The surface that this binder covered was a largely helical patch, where a tryptophan and a spread of other hydrophobic side chains lay among acidic residues and a glycine-rich loop. It belonged to a bifunctional inhibitor/plant lipid transfer protein/seed storage helical domain-containing protein from Ranunculaceae. Every structure and every statement about binding here came from computational prediction, not measurement.

The target sequence: MAMVAIAMVGFFISNNQVLGQPGCSGDFGLLVEPCWNFVSKQGPMVRPSQECCSSVRSVNVGCVCKYMTDKDERVLSMQKIVYVAGFCGRPLAHGSRCGSYRVP

The starting binder, an 81-residue minibinder: SELEKEEEEVEEEEEKVTFDVKLAYIGLPESKRKEFLKYVEEKFREIEELASNPESSFEEIKEKLKSVLRELRAFSRKISQ

The predicted pose of the binder on its target:
């Protein structure tokens, strides 16, 4: 079993060095619990809950997309994130990227 | 197997906590990030201590991760005010 603390410390060091762009403003922590099941790679693509959409509408999801790493893409579906953003009224721009995924 | 499923559930909960920390971090003003990371380190140490105990079950570790997720959300909201 991989130890959570070791992986998480390495994650922070790597992200601080790689991303280097703390330009997002907003309470992005609100996204995780209500939206996880709608953007996880596990399971089918389904319409997000009202709770998830409330959180999505309160933050700049496009900014979150700039911080997606290869590790994040192994567990979260960028296609589902783009779908959820559009469904919740915050469609991402054509041709922009969420991680490695180009928005249609 | 049943043990593989329990391990996968713990791993998924770890991923949620990791991602929540990242999202909270990038959304905090720069002046609050050090305080947030110090709190995160304390919570991660608690998880590590629980997980290193040979008597801990996967269910106990999973529940601790869920509790930490809630605590991290509450703390990040508090320091954002």
């Amino acid at each position: 079993m991989a130890m959570v603390a070791i992986a998480m410390v390495g994650f922070f060091i790597s992200n601080n060095q790689v991303l280097g762009q703390p330009g997002c403003s907003g309470d992005f922590g609100l996204l995780v619990e209500p939206c996880w099941n709608f953007v996880s790679k596990q399971g089918p693509m389904v319409r997000p809950s009202q709770e998830c959409c409330s959180s999505v509408r309160s933050v700049n999801v496009g900014c979150v997309c700039k911080y997606m790493t290869d590790k994040d893409e192994r567990v979260l579906s960028m296609q589902k994130i783009v779908y959820v953003a559009g469904f919740c009224g915050r469609p991402l721009a054509h041709g922009s990227r969420c991680g490695s995924y180009r928005v249609p | 197997s049943e043990l593989e499923k329990e391990e996968e559930e713990v791993e998924e909960e770890e991923e949620k906590v990791t991602f929540d920390v990242k999202l909270a971090y990038i959304g905090l003003p720069e002046s609050k990030r050090k305080e947030f990371l110090k709190y995160v380190e304390e919570k991660f140490r608690e998880i590590e201590e629980l997980a290193s105990n040979p008597e801990s079950s996967f269910e106990e570790i999973k529940e601790k991760l869920k509790s930490v997720l809630r605590e991290l959300r509450a703390f990040s909201r508090k320091i954002s005010q």

The binder's first helix made most of the initial contact. Its Glu12, Glu15, Lys16 and Phe19 gathered around the target's Trp36, while its Lys22 formed a salt bridge with the target's Asp72. Each variant was compared with the parent sequence, meaning the best design up to that point.

## Variant 1: positions 61, 65 and 77

Together, p.Ile61Lys, p.Leu65Arg and p.Arg77Gln were predicted to weaken binding greatly. In the binder's third helix, Ile61 had rested against the target's Met1, Leu65 had no lasting contact, and Arg77 had grazed the target's Asp27 and Leu30. The variant could not be placed reliably on the target, so its contacts offered no explanation. Replacing hydrophobic residues with charged ones may have disturbed the binder's own fold. All three changes were dropped.

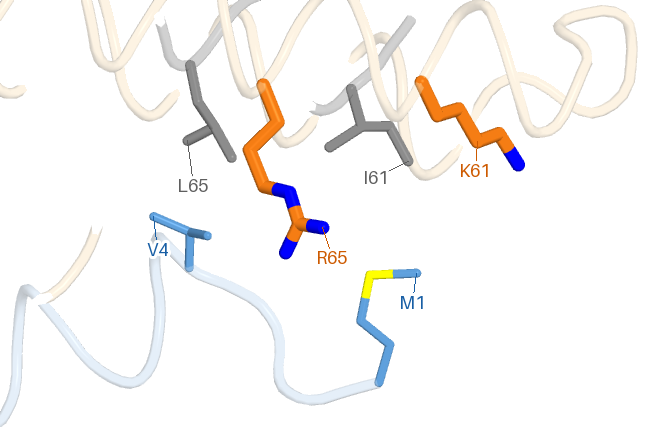
The p.Leu65Arg and p.Ile61Lys changes, laid onto the parent's pose near target Met1 and Val4, with old side chains in gray, new ones in orange and target residues in blue. Only one of the repeated predictions is pictured each time, with dashes for its possible hydrogen bonds; a bond that most other predictions lack is treated as absent in the text.

## Variant 2: position 73

The change p.Arg73His was computed to be neutral. Arg73, in the third helix, had formed a salt bridge with the target's Glu33, whereas the shorter histidine lay against the target's Gly29 and Leu30. Binder Phe58 also lost touch with target Met1. Gains and losses seemed to cancel, and the parent sequence stayed.

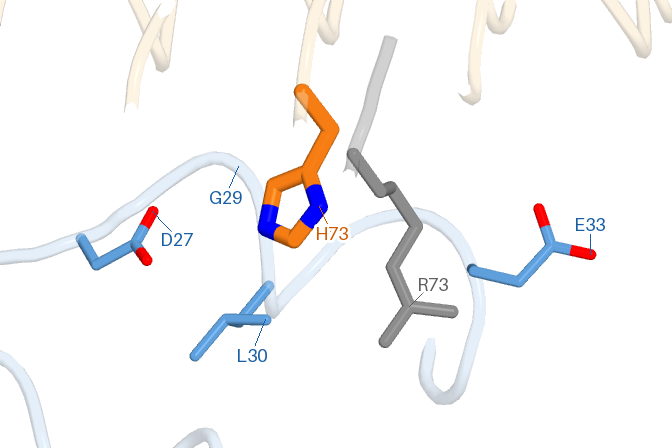
The p.Arg73His change with target Asp27, Gly29, Leu30 and Glu33.

## Variant 3: position 69

With p.Leu69Phe, predicted binding was essentially unchanged. Leu69 had made no persistent contact, but the larger ring reached from the third helix to the target's Val32 and Glu33. Binder Arg73 also gained a salt bridge to target Asp27 and contact with Gly29. These additions brought no clear benefit, and leucine was retained.

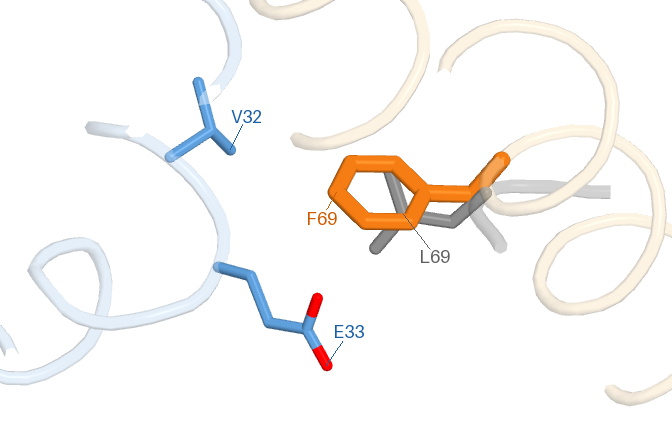
The p.Leu69Phe change with target Val32 and Glu33.

## Variant 4: positions 20 and 27

The pair p.Asp20Leu and p.Gly27Ser, both in the first helix, was predicted to strengthen binding. Leu20 sat against the target's Val32 as the aspartate had, but a hydrocarbon side chain plausibly suited that nonpolar neighbor better than a charge. Gly27 had only skimmed the target's loop, while Ser27 hydrogen-bonded to the backbone of target Gly26 and Phe28.

The binder also settled into a different position, with its Thr18 meeting target Phe12, its Lys22 reaching target Asn16, and its Leu23 leaving target Leu31. Neither change could be credited alone, and both entered the parent sequence.

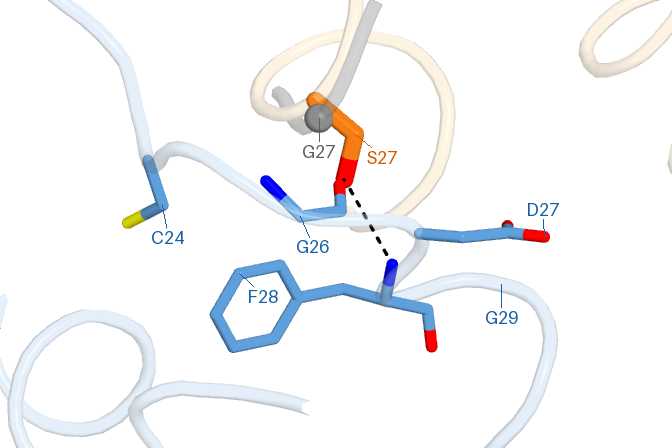
The p.Gly27Ser change with target Cys24, Gly26, Asp27, Phe28 and Gly29.

## Variant 5: position 37

Introducing p.Leu37Val made no appreciable difference to predicted binding. Leu37, in the second helix, had touched the target's Val9 and Ile13, which the shorter valine no longer reached. Binder Ile26 also lost a contact with target Cys24. The contacts near the target's N-terminus thus appeared dispensable, though the change was not kept.

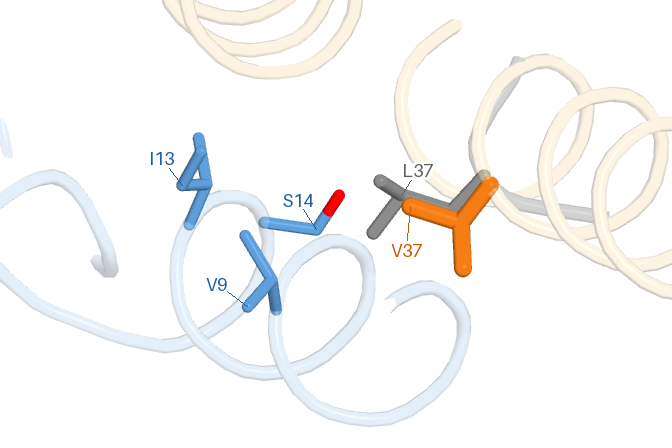
The p.Leu37Val change with target Val9, Ile13 and Ser14.

## Variant 6: positions 22, 37 and 65

Combining p.Lys22Arg, p.Leu37Met and p.Leu65Ala was computed to be strongly unfavorable. Lys22 had hydrogen-bonded to the target's Asn16 and Tyr67 backbone as well as pairing with Asp72, and arginine preserved only the salt bridge. Met37 traded the target's Val9 and Ile13 for Phe12, and Ala65 lost a faint contact with target Ile6. A poorer fit at position 22 or a cavity left at 65 could have been responsible. The parent sequence was unchanged.

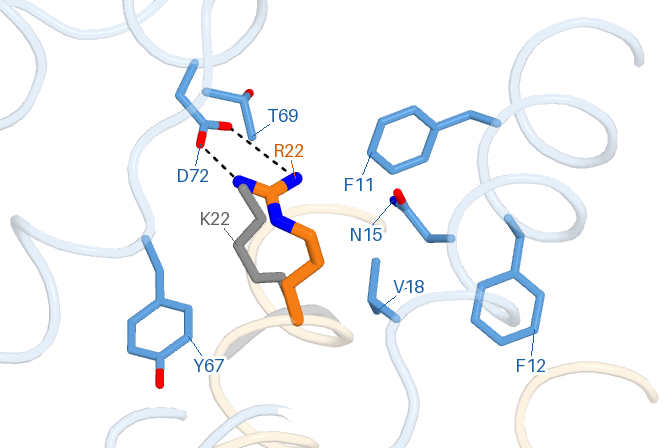
The p.Lys22Arg change with surrounding target residues, including Phe12, Tyr67 and Asp72.

## Variant 7: positions 14 and 22

A variant carrying p.Glu14Asp and p.Lys22Phe was predicted to weaken binding sharply. Glu14 had made no regular contact, and Asp14 merely brushed the target's Ala5. Phenylalanine can neither pair with a carboxylate nor donate a side-chain hydrogen bond, and position 22 lost its hold on the target's Asn16, Tyr67 and Asp72. That loss was the likelier cause, although it was not tested alone. Both changes were discarded.

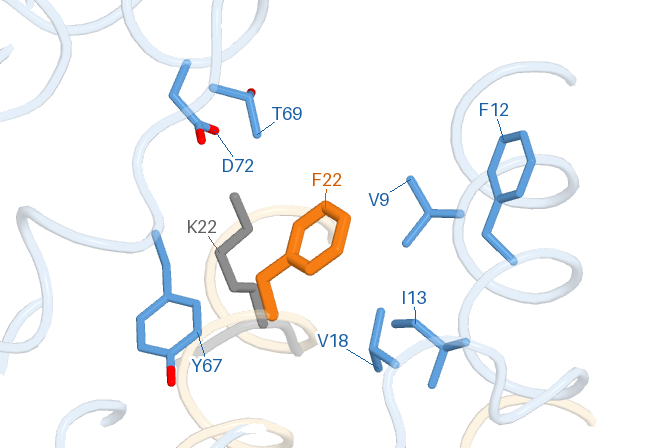
The p.Lys22Phe change with nearby target residues, including Val18, Tyr67 and Asp72.

## Variant 8: positions 7 and 47

The changes p.Glu7Lys and p.Ile47Leu left predicted binding about where it was. Position 7 stayed clear of the target with either charge, and Leu47, in the second helix, gave up the isoleucine's contact with target Ile6. Neither site seemed important to the interface, and neither change was adopted.

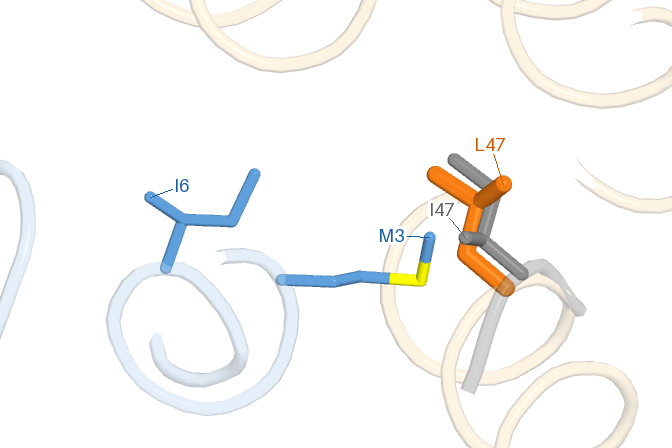
The p.Ile47Leu change with target Met3 and Ile6.

## Variant 9: positions 22 and 25

Making p.Lys22Pro and p.Tyr25Thr together was computed to be highly unfavorable. Pro22 had none of the lysine's polar interactions and only grazed the target's Val18. Thr25 kept the tyrosine's contact with Val18 but lost target Ile13. The binder moved, and its Glu15 came away from target Trp36 and Val75. Proline lacks a backbone amide hydrogen, so it may also have distorted the first helix. The variant was set aside.

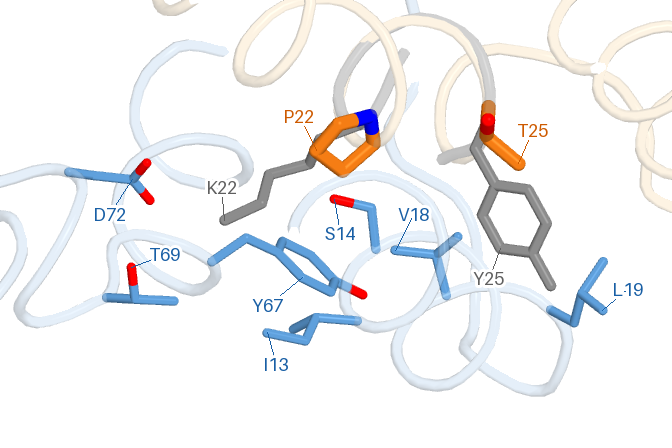
The p.Lys22Pro and p.Tyr25Thr changes with target residues including Ile13, Val18, Tyr67 and Asp72.

## Variant 10: positions 15, 22 and 26

The combination of p.Glu15Leu, p.Lys22Arg and p.Ile26Tyr was predicted to weaken binding substantially. Leu15 still touched the target's Val75 but no longer Trp36. Arg22 held the target's Asp72 and Tyr67 backbone while losing Asn16. Tyr26 kept most of the isoleucine's contacts and added a hydrogen bond to the target's Val18 backbone, but binder Ser27 lost its bond to target Gly26. The damage could not be pinned on any single change, and none was carried forward.

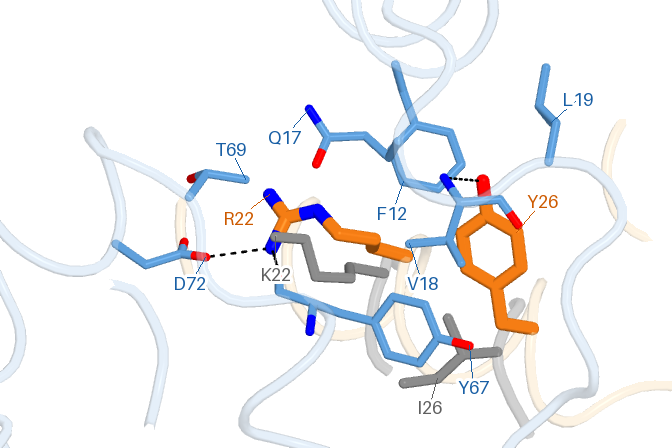
The p.Ile26Tyr and p.Lys22Arg changes with target residues including Val18, Tyr67 and Asp72.

## Variant 11: position 73

Tried on the current parent sequence, p.Arg73His was computed to be favorable. Here Arg73 had only leaned on the target's Leu30. Histidine nestled against the target's Asp27, Gly29 and Leu30, hydrogen-bonding to Asp27 and the Leu30 backbone. Binder Leu20 also gained contact with target Gly29, and binder Arg70 with target Glu33.

The same change had been neutral in variant 2. After the binder's repositioning, there was no salt bridge to sacrifice, and the compact ring apparently lay better placed for hydrogen bonding. His73 joined the parent sequence.

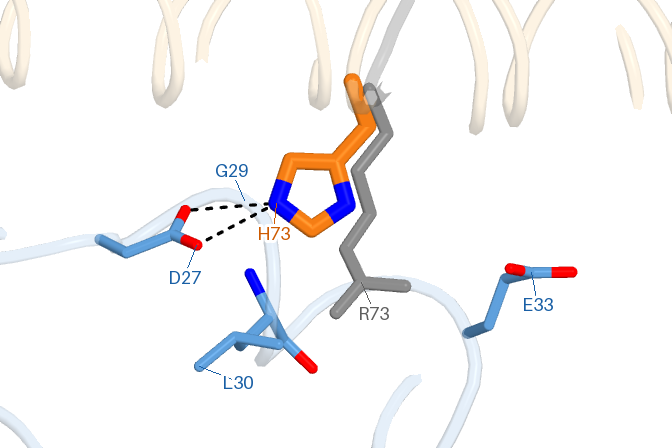
The p.Arg73His change beside target Asp27, Gly29, Leu30 and Glu33.

## Variant 12: position 15

Shortening a side chain with p.Glu15Asp had little or no predicted effect. Aspartate touched the target's Trp36 and Val75 just as glutamate had, although binder Glu41 lost contact with target Val9. Either acidic residue seemed to fit, and glutamate remained.

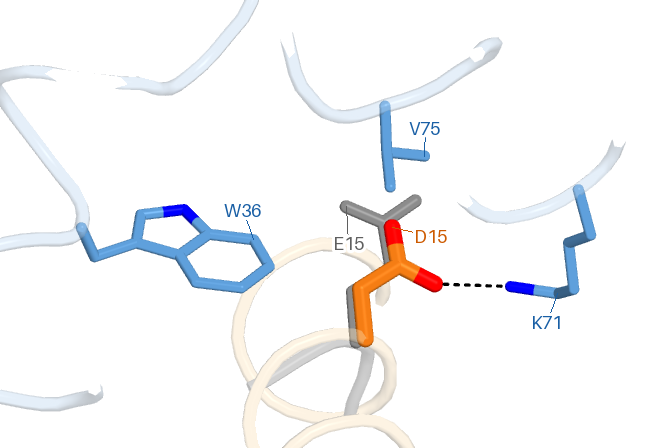
The p.Glu15Asp change with target Trp36, Lys71 and Val75.

## Variant 13: position 58

The p.Phe58Pro change was computed to be neither favorable nor unfavorable. Neither residue engaged the target in this pose, though binder Val40 lost contact with target Val9. Position 58 lay near the start of the third helix, where proline is generally easier to accommodate than midway along. The parent sequence kept phenylalanine.

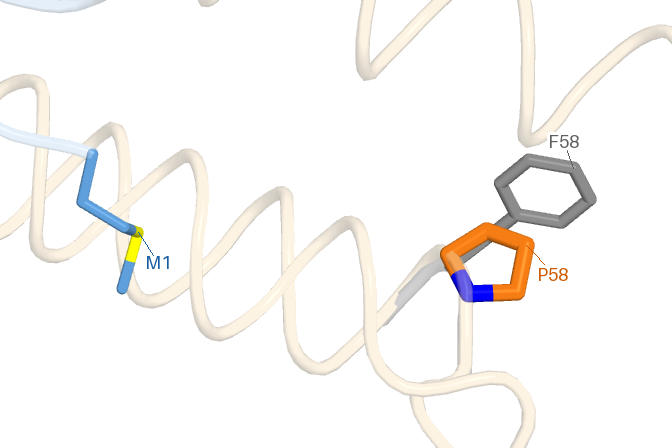
The p.Phe58Pro change with target Met1.

## Variant 14: positions 27 and 69

Pairing p.Ser27Gly with p.Leu69Phe produced no clear shift in predicted binding. Glycine replaced the serine's hydrogen bonds with a backbone-to-backbone bond to target Gly26. Phe69 added the target's Val32 to the leucine's contact with Glu33. Since phenylalanine had also been neutral earlier, the serine hydroxyl looked unnecessary. Neither change was retained.

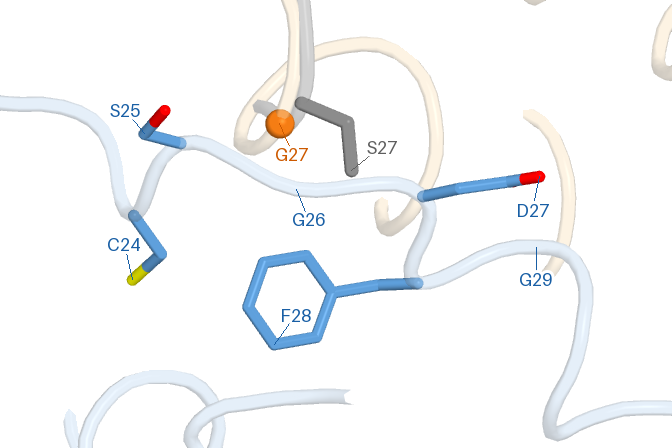
The p.Ser27Gly change with the target stretch from Cys24 to Gly29.

## Variant 15: positions 19, 27 and 37

Made together, p.Phe19Leu, p.Ser27Gly and p.Leu37Lys were predicted to strengthen binding. Leu19 kept the phenylalanine's contacts with target Trp36 and Leu76 but exchanged Met68 for Val32. Gly27 again bonded to the backbone of target Gly26, and Lys37 let go of target Val9 and Ile13.

Earlier variants had tolerated both Gly27 and the loss of those position 37 contacts without improving. This hinted that the smaller, branched leucine fitted better beside the target's tryptophan, though it was not isolated. All three changes passed into the parent sequence.

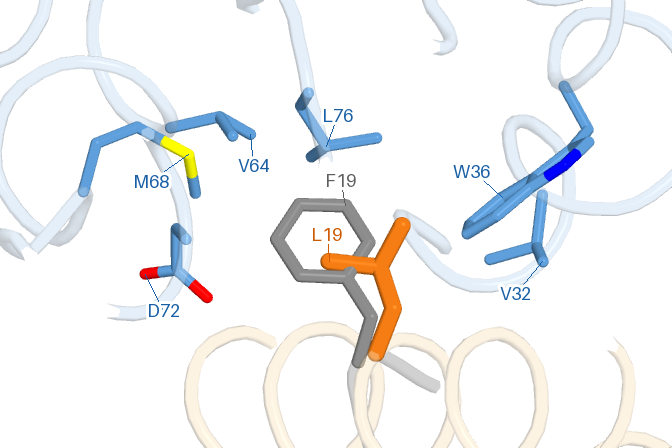
The p.Phe19Leu change with target Val32, Trp36, Val64, Met68, Asp72 and Leu76.

## Variant 16: positions 19 and 73

Restoring the starting residues through p.Leu19Phe and p.His73Arg was computed to be unfavorable. Phe19 left the target's Val32 for Met68 and Asp72, while Arg73 lost the histidine's hydrogen bonds and touched only target Leu30. The salt bridge between binder Arg70 and target Glu33 also disappeared. The result agreed with the earlier gains without separating the two positions, and Leu19 and His73 stayed.

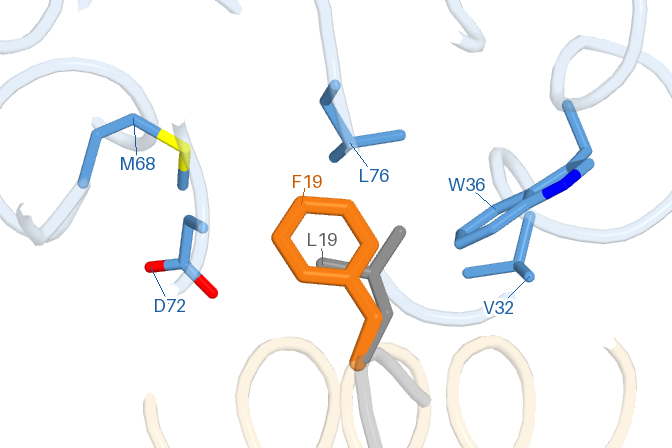
The p.Leu19Phe change with target Val32, Trp36, Met68, Asp72 and Leu76.

## Variant 17: positions 12 and 20

With p.Glu12Thr and p.Leu20His, binding was predicted to weaken markedly. Thr12 still touched the target's Trp36 but lacked the glutamate's hydrogen bond to it. His20 bonded to the target's Gly29 backbone while abandoning Val32. The binder was displaced, its His73 parted from target Asp27, and the target's Glu33 swapped binder Arg70 for Lys16 while coming close to the like-charged binder Glu13. Either change could have unsettled the interface, and both were dropped.

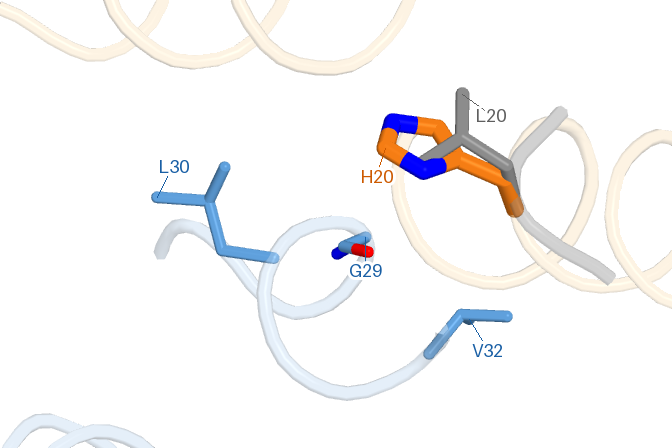
The p.Leu20His change with target Gly29, Leu30 and Val32.

## The final design and the target's preferences

The best design overall was variant 15, which had a confidently modeled interface and was predicted to bind far better than the start. It carried p.Phe19Leu, p.Asp20Leu, p.Leu37Lys and p.Arg73His, with position 27 back at glycine.

The final sequence: SELEKEEEEVEEEEEKVTLLVKLAYIGLPESKRKEFKKYVEEKFREIEELASNPESSFEEIKEKLKSVLRELHAFSRKISQ

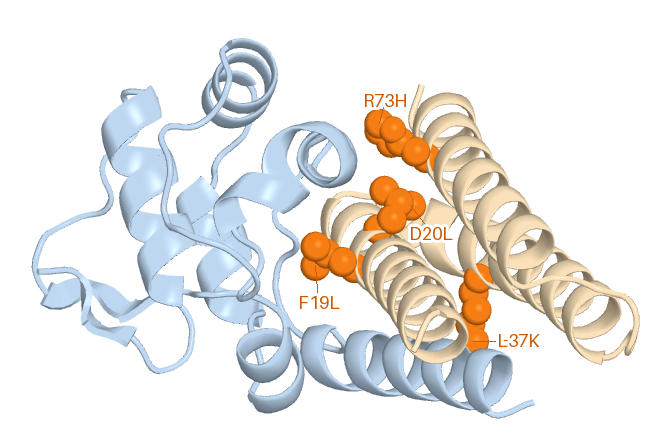
The whole final complex, with the target in pale blue, the binder in pale orange and side chains that differ from the start as orange spheres.

The predictions favored a hydrophobic center on the binder's first helix: Leu19 against the target's Val32, Trp36 and Leu76, Leu20 against Gly29 and Val32, and Leu23 against Phe28 and Val64. Binder Glu12, Lys16 and an acidic residue at 15 surrounded target Trp36. Binder Lys22 tied down the target's Asp72 and Tyr67 backbone, while binder Ile26 and a small residue at 27 met the target's loop backbone.

On the third helix, the models preferred a compact hydrogen-bonding histidine at 73, flanked by Arg70 and Arg77 pairing with the target's Glu33 and Asp27. Extra bulk at 69 earned nothing, and contacts with the target's N-terminal stretch seemed largely expendable.

The predictions argued against replacing Lys22, even with arginine, against removing the hydrophobic Leu65, and against giving up Glu12 together with Leu20. Each of those warnings came from combined changes, so the individual culprits remained uncertain.